Biochemist: The target is an addiction module component from Prolixibacter denitrificans, and the binder is an antibody Fv.

Target sequence: MNISLMKKIVREVDKNQIPESFLKGRTIESEADLSAVVESYRETVGTVKSVKSDEDLNKDIQEWAAKGSDK

Starting design: VH: EVKLLESGPGLVAPSESLSITCTISGFSITEYDISWIRQPPGKGLEWLGVIKFDGSTDFNSLFKSRLSITRDNSKSQVFLEMDSLQTDDTAMYYCAKGLLFGILEYWGQGTSVTVSS VL: EIVMTQSPKFMSTSIGDRVNITCKATQNVNGLVTWYQQKPGQSPQALIFLADVQKTGVPARFTGSGSGTDFTLTINNVKSEDLADYFCLQTYSTELTFGSGTKLEIK

The two are predicted to dock like this:
């Protein structure tokens, strides 16, 4: 892994407080890989506030369930 | 809020063992590495070792024969044990939260250990 | 063992100045250098990761640079609260080593 990508990983990990255990077994060889890992983490730990409509909430739950179950 | 707090004996007689506890809140010790570092009076910082998030350990080769690092996940505590203390083991002892690539992101306040006969 | 040599050991500066603190490694450390600030009576605080990545929440006036064996922490527009010891850490080796430290005083 080159130093340029390592710096980008550290920036995102620091900003999002991503645990090292979440990164174990994941391959990050590009910025696109890093973006996917960050999004996966945010969806895993995220909770949507109930200011959304019922339809918006159902959409969020379906997206969360689809991605969270891969973990 | 990330917090690390070291607790140790303060005074230890030569040839005896040191046991220091790092008590952690604000993150899980199963998600981040915890390192131990010391600073002898008037000298530089020395890295002693690490317990990784998966429970495996690595040690500074100068201290490896005398060190043990363990943890209790249910109490959120990490333990440093060092055998056969001598007066040059007198130092401030710290635990620190790892980030990635060996980075020591957050440090505890430290605990002072004096080795005196 | 990788030795990290800092300079200067001591520096006295005025508010508003620019300060450079250097750390030199005995071998290439691939940019794996972290900078720390330790104010009197406090624990170390991380400033800069991997030579030049600013930690979230650290003032923009703290910057890092360098590669290979030579690394610099720059403090722009020094403020009275910058009174501290500063040190680097290399993490290229599995055996981590710290720089010798720089004491910064404010006139």
């Amino acid at each position: 892994m080159n130093i340029s990508l390592m710096k980008k990983i550290v920036r995102e990990v620091d900003k999002n407080q991503i645990p090292e255990s979440f990164l174990k077994g994941r391959t990050i060889e590009s910025e696109a890989d890093l973006s996917a890992v960050v999004e996966s983490y945010r969806e895993t730990v995220g909770t949507v506030k109930s200011v959304k409509s019922d339809e918006d909430l159902n959409k969020d739950i379906q997206e969360w369930a689809a991605k969270g179950s891969d973990k | 809020e990330v917090k690390l707090l070291e607790s140790g004996p303060g005074l230890v007689a030569p040839s005896e063992s040191l046991s220091i506890t790092c008590t952690i809140s604000g993150f899980s010790i199963t998600e981040y590495d915890i390192s131990w570092i010391r600073q002898p009076p008037g000298k530089g910082l020395e890295w002693l070792g690490v317990i990784k998030f998966d429970g495996s350990t690595d040690f500074n080769s100068l201290f490896k024969s005398r060190l043990s690092i363990t943890r209790d996940n249910s109490k959120s505590q990490v333990f440093l044990e060092m055998d056969s203390l001598q007066t040059d083991d007198t130092a401030m002892y710290y635990c620190a939260k790892g980030l990635l690539f060996g980075i020591l992101e957050y440090w505890g306040q430290g605990t002072s250990v004096t080795v005196s006969s | 063992e990788i030795v990290m040599t800092q300079s200067p050991k001591f520096m006295s500066t005025s508010i508003g100045d620019r300060v450079n603190i250097t750390c030199k490694a005995t071998q290439n450390v691939n940019g794996l250098v972290t900078w720390y600030q330790q104010k009197p009576g406090q624990s170390p605080q991380a400033l800069i990761f991997l030579a030049d990545v600013q930690k979230t929440g650290v003032p923009a006036r703290f910057t890092g640079s360098g590669s290979g064996t030579d690394f610099t922490l720059t403090i722009n527009n020094v403020k009275s609260e910058d009174l501290a010891d500063y040190f680097c850490l290399q993490t290229y080796s599995t055996e981590l080593t710290f720089g010798s430290g720089t004491k910064l005083e404010i006139k």

How does this design sit on the target?

Structural biologist: Every structure and outcome here is computed, not measured. Numbering runs sequentially along each chain; I mark binder residues heavy or light, and all others are the target's.

Heavy Phe101 and Ile103 and light Leu32, Phe49 and Leu50 gather around a hydrophobic helical face containing target Met6 and Val10, while heavy Leu99 and Leu100 meet Val13. Light Asp52 forms a salt bridge with Lys7, and light Thr56 hydrogen-bonds to Asp14. Further along, heavy Glu31 makes backbone hydrogen bonds with Glu20 and Ser21.

Biochemist: Rate the first round, heavy p.Glu31Met and p.Asp33Glu with light p.Leu50Asp: helps, hurts or neutral?

Structural biologist: It hurts badly in the prediction. Originally, heavy Glu31 rests against Pro19 and Ser21, heavy Asp33 lies near the like-charged Glu20, and light Leu50 covers Met6, Lys7 and Val10. The variant cannot be placed reliably, so its contacts are unknown. Putting a carboxylate against the hydrophobic face is plausibly costly, but any of these replacements could contribute. The starting design remains the current lead.

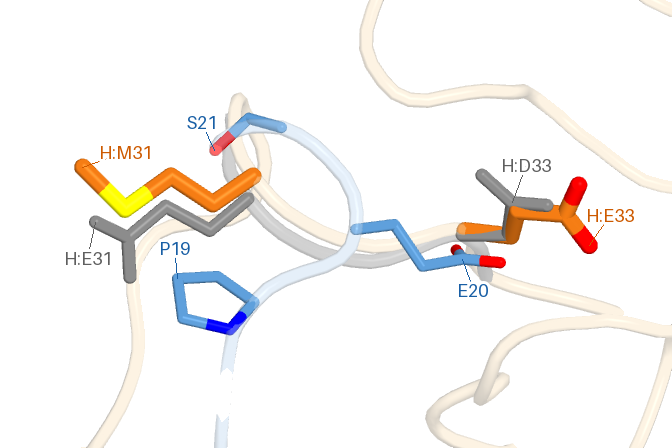
Heavy p.Glu31Met and p.Asp33Glu, with old side chains gray, new ones orange, and target Pro19, Glu20 and Ser21 blue. Only one of the repeated predictions is pictured each time, with dashes for its possible hydrogen bonds; a bond that most other predictions lack is treated as absent in the text.

Biochemist: Does light p.Val53Tyr cost us anything in binding?

Structural biologist: Yes, predicted binding drops. The valine lies against Lys7 and Arg11, whereas tyrosine meets Val10 and Arg11. Elsewhere, heavy Leu99 leaves Val13, and target Asp14 loses its contact with light Phe49 and its backbone hydrogen bond from light Thr56. The larger ring may push its neighbours out of position.

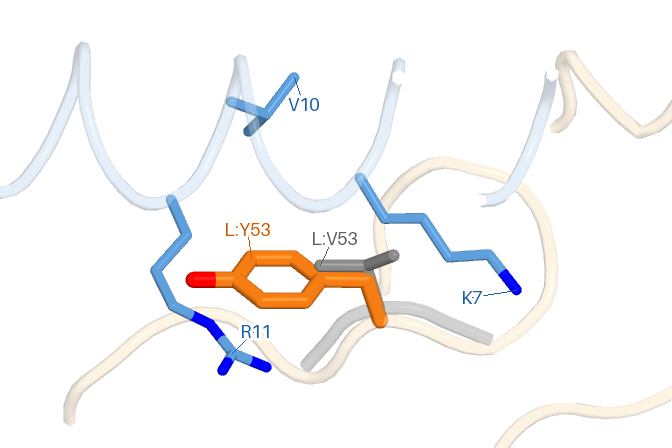
Light p.Val53Tyr beside target Lys7, Val10 and Arg11.

Biochemist: Following heavy p.Phe101Trp with light p.Asn30Asp and p.Gly31Lys, how does the binder compare with the current lead?

Structural biologist: It is predicted to bind worse. Tryptophan keeps the phenylalanine's contacts with Met6, Ile9 and Val10 but misses Met1. Both original light residues only graze Ile3; the new aspartate has no lasting contact, while the lysine lies against Ile3 and Lys7. Heavy Ile103 also loses Val10. Repulsion between the lysines or crowding by tryptophan could be responsible.

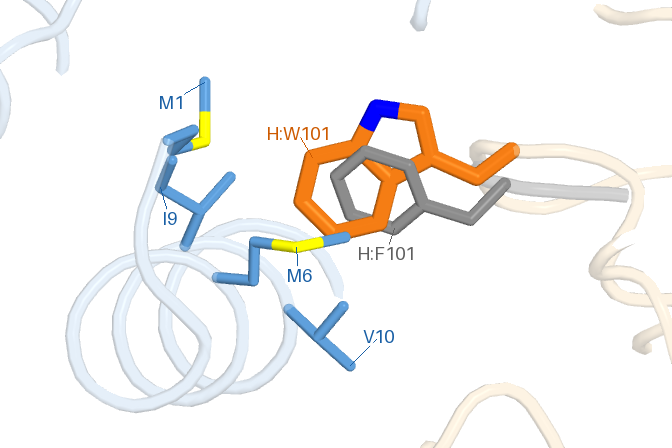
Heavy p.Phe101Trp with target Met1, Met6, Ile9 and Val10.

Biochemist: In your view, is heavy p.Asp54Glu a gain or a loss?

Structural biologist: Seemingly neither; the prediction is a wash. Either acid only brushes Lys24, so the extra reach appears to add nothing, and aspartate stays.

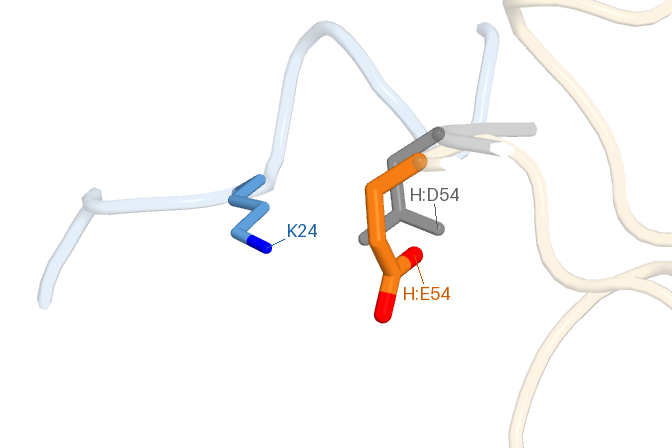
Heavy p.Asp54Glu near target Lys24.

Biochemist: What does light p.Gly31Asn do to binding?

Structural biologist: It greatly weakens predicted binding. Asparagine settles against Ile3, which glycine hardly reaches, while heavy Leu100 loses contact with Glu20. Those small changes do not explain so large a drop.

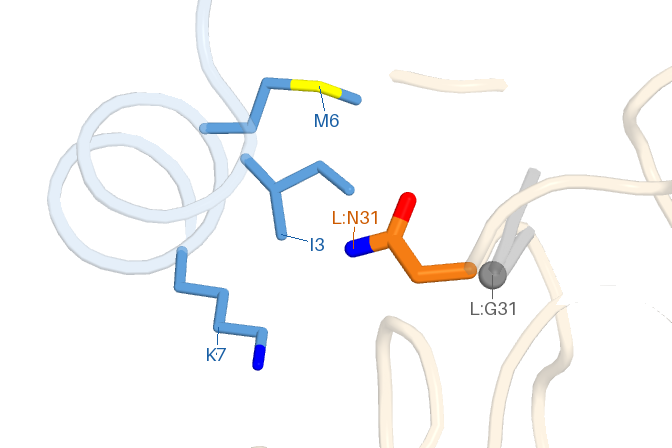
Light p.Gly31Asn with target Ile3, Met6 and Lys7.

Biochemist: I'm deciding whether to order heavy p.Glu31Ser and p.Phe101Leu with light p.Gly31Leu. Better or worse than the current lead?

Structural biologist: Far worse, as modelled. No dependable arrangement emerges to compare with the old contacts of heavy Glu31 at Pro19 and Ser21, or light Gly31 near Ile3. Leucine may cover less of the hydrophobic face than heavy Phe101 does, but this round cannot separate the causes.

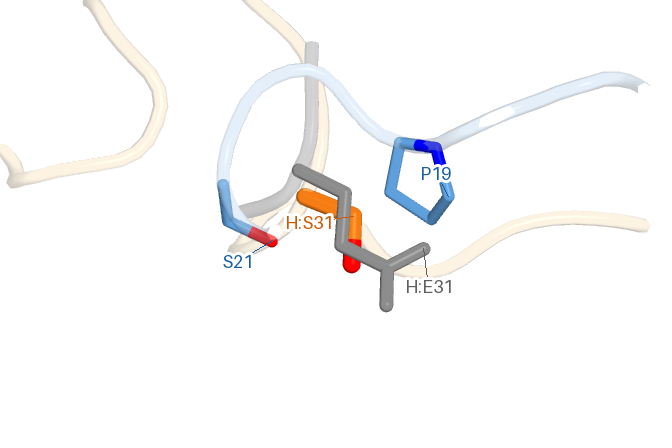
Heavy p.Glu31Ser beside target Pro19 and Ser21.

Biochemist: How do you rate heavy p.Tyr32Ser, p.Phe101Glu and p.Ile103Gln together?

Structural biologist: They hurt predicted binding. Serine gives up the tyrosine's contact with Pro19 and its hydrogen bond to the Gln17 backbone. Glutamate retains only Met6 from the phenylalanine's patch, and glutamine loses the isoleucine's hold on Val10. Heavy Leu100 picks up Val10, but other contacts with Val13, Glu20 and Ser21 disappear. Polar side chains are probably poor partners for these nonpolar surfaces.

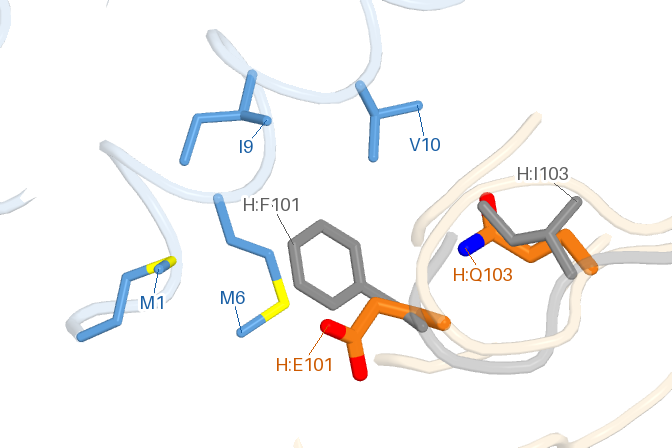
Heavy p.Phe101Glu and p.Ile103Gln with target Met1, Met6, Ile9 and Val10.

Biochemist: Is there a cost to light p.Val53Gly?

Structural biologist: Yes, binding is expected to fall. Without a side chain, the position no longer reaches Lys7 or Arg11. Light Leu50 gains Ile3, but heavy Leu99 slips off Val13 and light Phe49 off Asp14. Since tyrosine also fares worse, this site seems to suit an intermediate size.

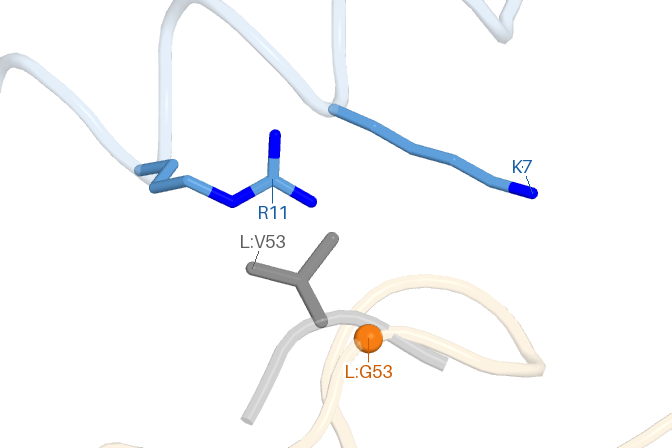
Light p.Val53Gly beside target Lys7 and Arg11.

Biochemist: After light p.Phe49Tyr, how does the binder compare with the current lead?

Structural biologist: It is predicted to bind comparably. At this framework position, both rings lie against Val10 and Asp14. The hydroxyl seems tolerated without adding anything, and phenylalanine is retained.

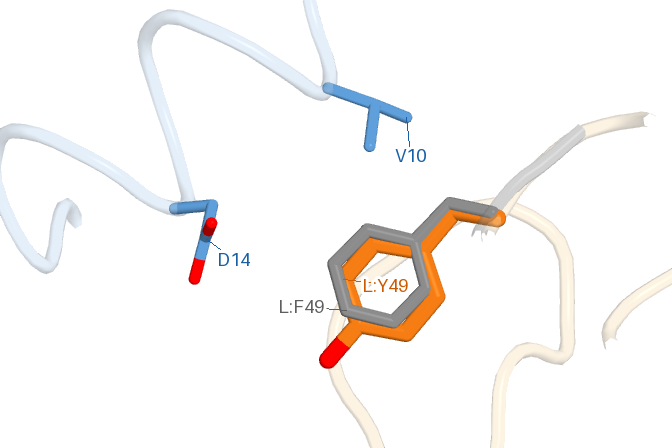
Light p.Phe49Tyr with target Val10 and Asp14.

Biochemist: Would you call light p.Asp52Glu a gain or a loss?

Structural biologist: Apparently neither, by the prediction. Glutamate, like aspartate, rests against Lys7 and forms a salt bridge with it. The flexible lysine can presumably accommodate either length. The current lead is unchanged.

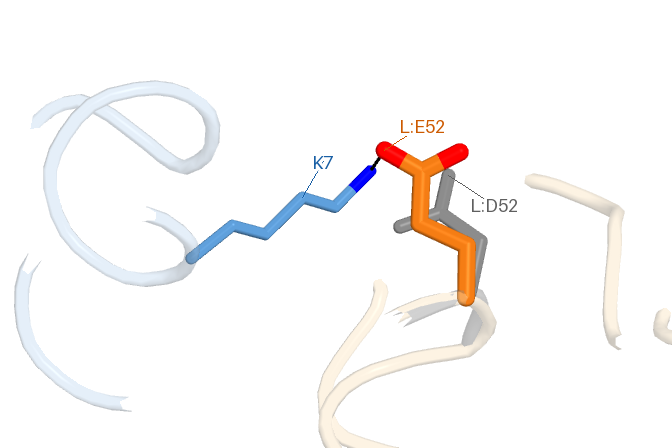
Light p.Asp52Glu beside target Lys7.

Biochemist: And what does light p.Asp52Phe do?

Structural biologist: It weakens predicted binding sharply, leaving no trustworthy placement on the target. Phenylalanine cannot make the aspartate's salt bridge with Lys7. Given that glutamate is tolerated, I infer that the negative charge matters, although the ring's bulk may also interfere.

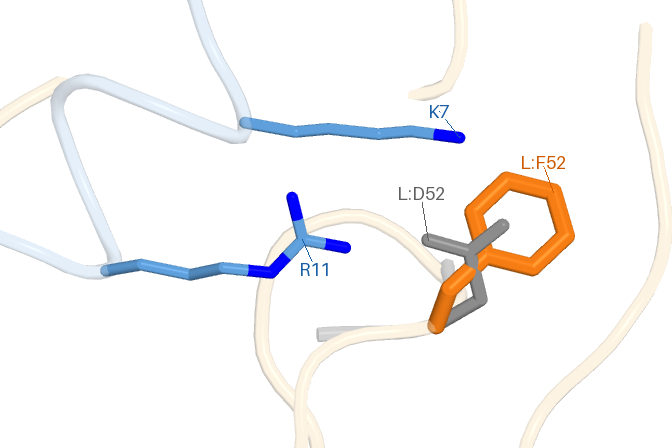
Light p.Asp52Phe with target Lys7 and Arg11.

Biochemist: Suppose I order heavy p.Glu31Gln with light p.Gly31Glu and p.Thr91Ile. Does that bind better or worse?

Structural biologist: Better in the prediction, and this variant becomes the current lead, with all three replacements carried forward. Heavy Gln31 keeps Pro19 and the backbone hydrogen bonds to Glu20 and Ser21, while its packing moves from Ser21 to Gln62. Light Glu31 reaches Ile3 and Lys7, forming a salt bridge with the lysine. Light position 91 has no stable target contact before or after, and heavy Leu100 loses Val13.

The new salt bridge is an attractive explanation, as is removing a negative charge near Glu20, but no replacement is isolated here.

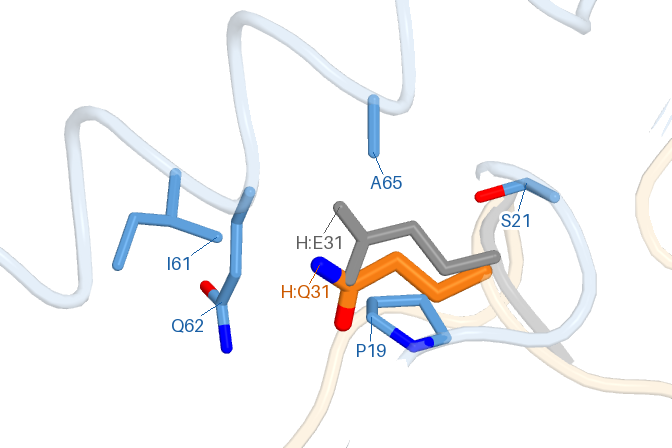
Heavy p.Glu31Gln with target Pro19, Ser21, Ile61, Gln62 and Ala65.

Biochemist: Rate light p.Thr56Gln: helps, hurts or neutral?

Structural biologist: Neutral, as computed. The backbone hydrogen bond to Asp14 survives, while the threonine's other hydrogen bond gives way to packing against Asp14 and Lys15. Light Asp52 also sits less closely against Lys7. The exchanges seem to balance, and threonine stays.

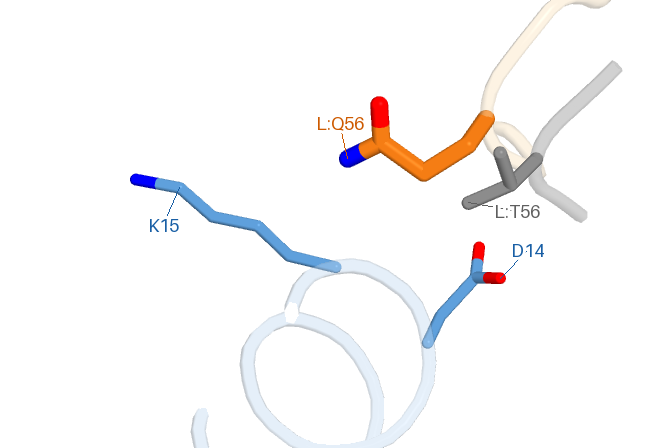
Light p.Thr56Gln beside target Asp14 and Lys15.

Biochemist: Do heavy p.Thr30Glu and p.Tyr32Glu with light p.Leu50Phe cost us anything?

Structural biologist: Yes, a great deal of predicted binding. Heavy position 30 loses its faint contact with Ser21 and Gln62. Heavy Glu32 gives up the tyrosine's contact with Pro19 and brings a negative charge near Glu20. Heavy Gln31 now lies against Ser21 and Lys24, losing Pro19 and its backbone hydrogen bonds. Light Phe50 keeps the leucine's partners and adds Ile3, so I suspect the disturbed heavy loop, though that does not clear the phenylalanine.

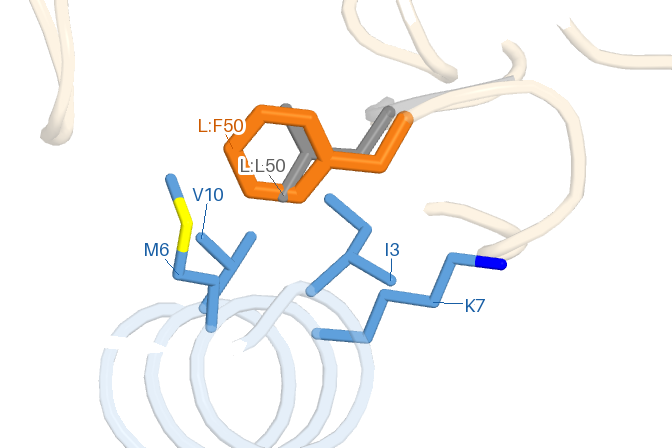
Light p.Leu50Phe with target Ile3, Met6, Lys7 and Val10.

Biochemist: Following heavy p.Gln31Asp and p.Leu99Val with light p.Lys55Met, where does the binder stand against the current lead?

Structural biologist: It is predicted to bind much worse. Heavy Asp31 keeps Pro19 and the backbone bond to Glu20, but its hydrogen bond with Ser21 is no longer between backbones. The shorter heavy Val99 scarcely reaches Val13, and light Met55 lacks the lysine's glancing contact with Asp14. Heavy Phe101 also loses Ile9, and light Thr56 its backbone bond to Asp14. Small losses across the interface may be adding up.

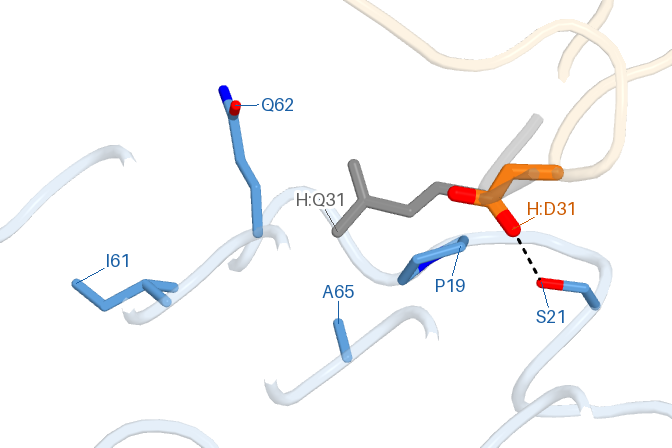
Heavy p.Gln31Asp with target Pro19, Ser21, Ile61, Gln62 and Ala65.

Biochemist: Do you see heavy p.Gly26Phe, p.Phe27Asp and p.Leu99Arg as a gain or a loss?

Structural biologist: A loss, going by the prediction. Heavy positions 26 and 27 make no sustained target contact in either design. Arginine trades the leucine's contact with Val13 for a salt bridge with Glu20 and a hydrogen bond to the Ile18 backbone. The binder shifts, and although heavy Leu100 regains Val13, heavy Gln31 loses Pro19 and its backbone bonds. The new polar contacts apparently fail to make up for that, and the other replacements may alter the loop's shape.

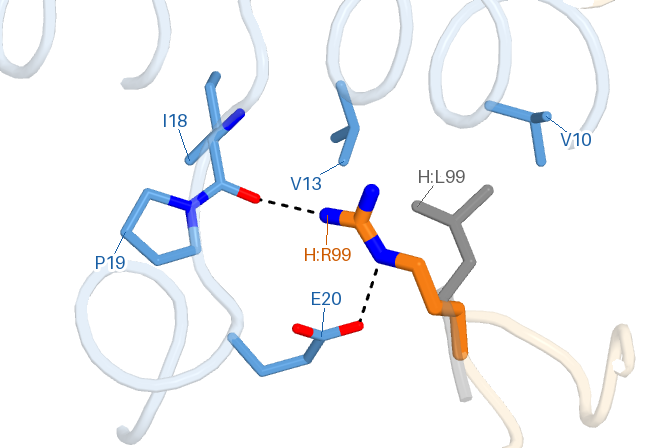
Heavy p.Leu99Arg with target Val10, Val13, Ile18, Pro19 and Glu20.

Biochemist: I'm considering ordering heavy p.Leu100Val. Better or worse than the current lead?

Structural biologist: Better; predicted binding improves, and the replacement is kept. Leucine lies against Glu20 and Leu23, whereas valine meets Val10. Light Asp52 stops packing against Lys7 but keeps its salt bridge. The compact, branched side chain plausibly fits better into the hydrophobic cluster around Val10, and this time the gain belongs to a single replacement.

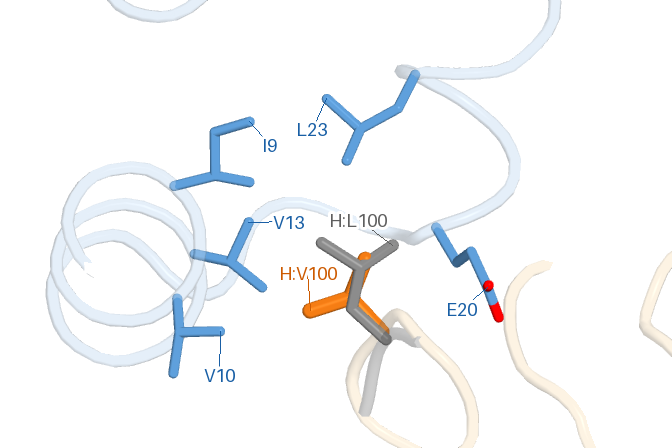
Heavy p.Leu100Val with target Ile9, Val10, Val13, Glu20 and Leu23.

Biochemist: Which design comes out best overall?

Structural biologist: The one carrying heavy p.Glu31Gln and p.Leu100Val with light p.Gly31Glu and p.Thr91Ile. It is predicted to bind far better than the starting design, with a confidently modelled interface.

Final design: VH: EVKLLESGPGLVAPSESLSITCTISGFSITQYDISWIRQPPGKGLEWLGVIKFDGSTDFNSLFKSRLSITRDNSKSQVFLEMDSLQTDDTAMYYCAKGLVFGILEYWGQGTSVTVSS VL: EIVMTQSPKFMSTSIGDRVNITCKATQNVNELVTWYQQKPGQSPQALIFLADVQKTGVPARFTGSGSGTDFTLTINNVKSEDLADYFCLQIYSTELTFGSGTKLEIK

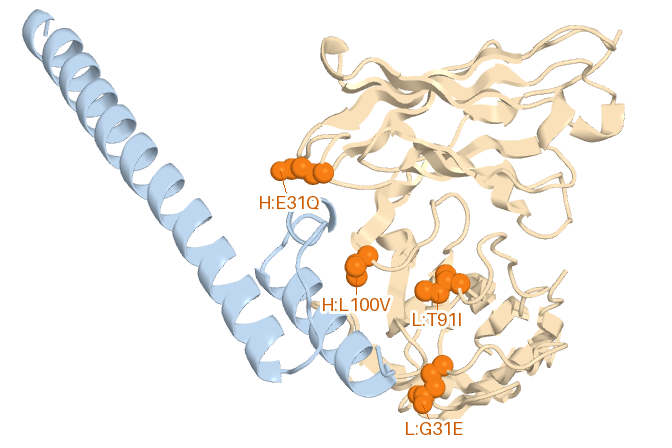
The whole final complex, with the target pale blue, the binder pale orange, and side chains that differ from the start as orange spheres.

Biochemist: What does this target want from a binder?

Structural biologist: The predictions favor hydrophobic cover over target Met6, Val10 and Val13, supplied by heavy Leu99, Val100, Phe101 and Ile103 and light Leu32, Phe49 and Leu50. Fit seems to matter more than bulk: valine beats leucine at heavy 100, and both glycine and tyrosine at light 53. Light 49 accepts phenylalanine or tyrosine.

Around target Lys7, they favor acids: aspartate or glutamate at light 52, and possibly glutamate at light 31, whose support comes only from a combined round. They also favor preserving the backbone hydrogen bonds from heavy 31 to Glu20 and Ser21 and from light 56 to Asp14, with heavy Tyr32 against Pro19.

The clearest things to avoid are phenylalanine at light 52 and asparagine at light 31. More tentatively, the predictions disfavor polar side chains on the hydrophobic face, added like charges beside Lys7 or Glu20, and new contacts that come at the expense of those backbone bonds.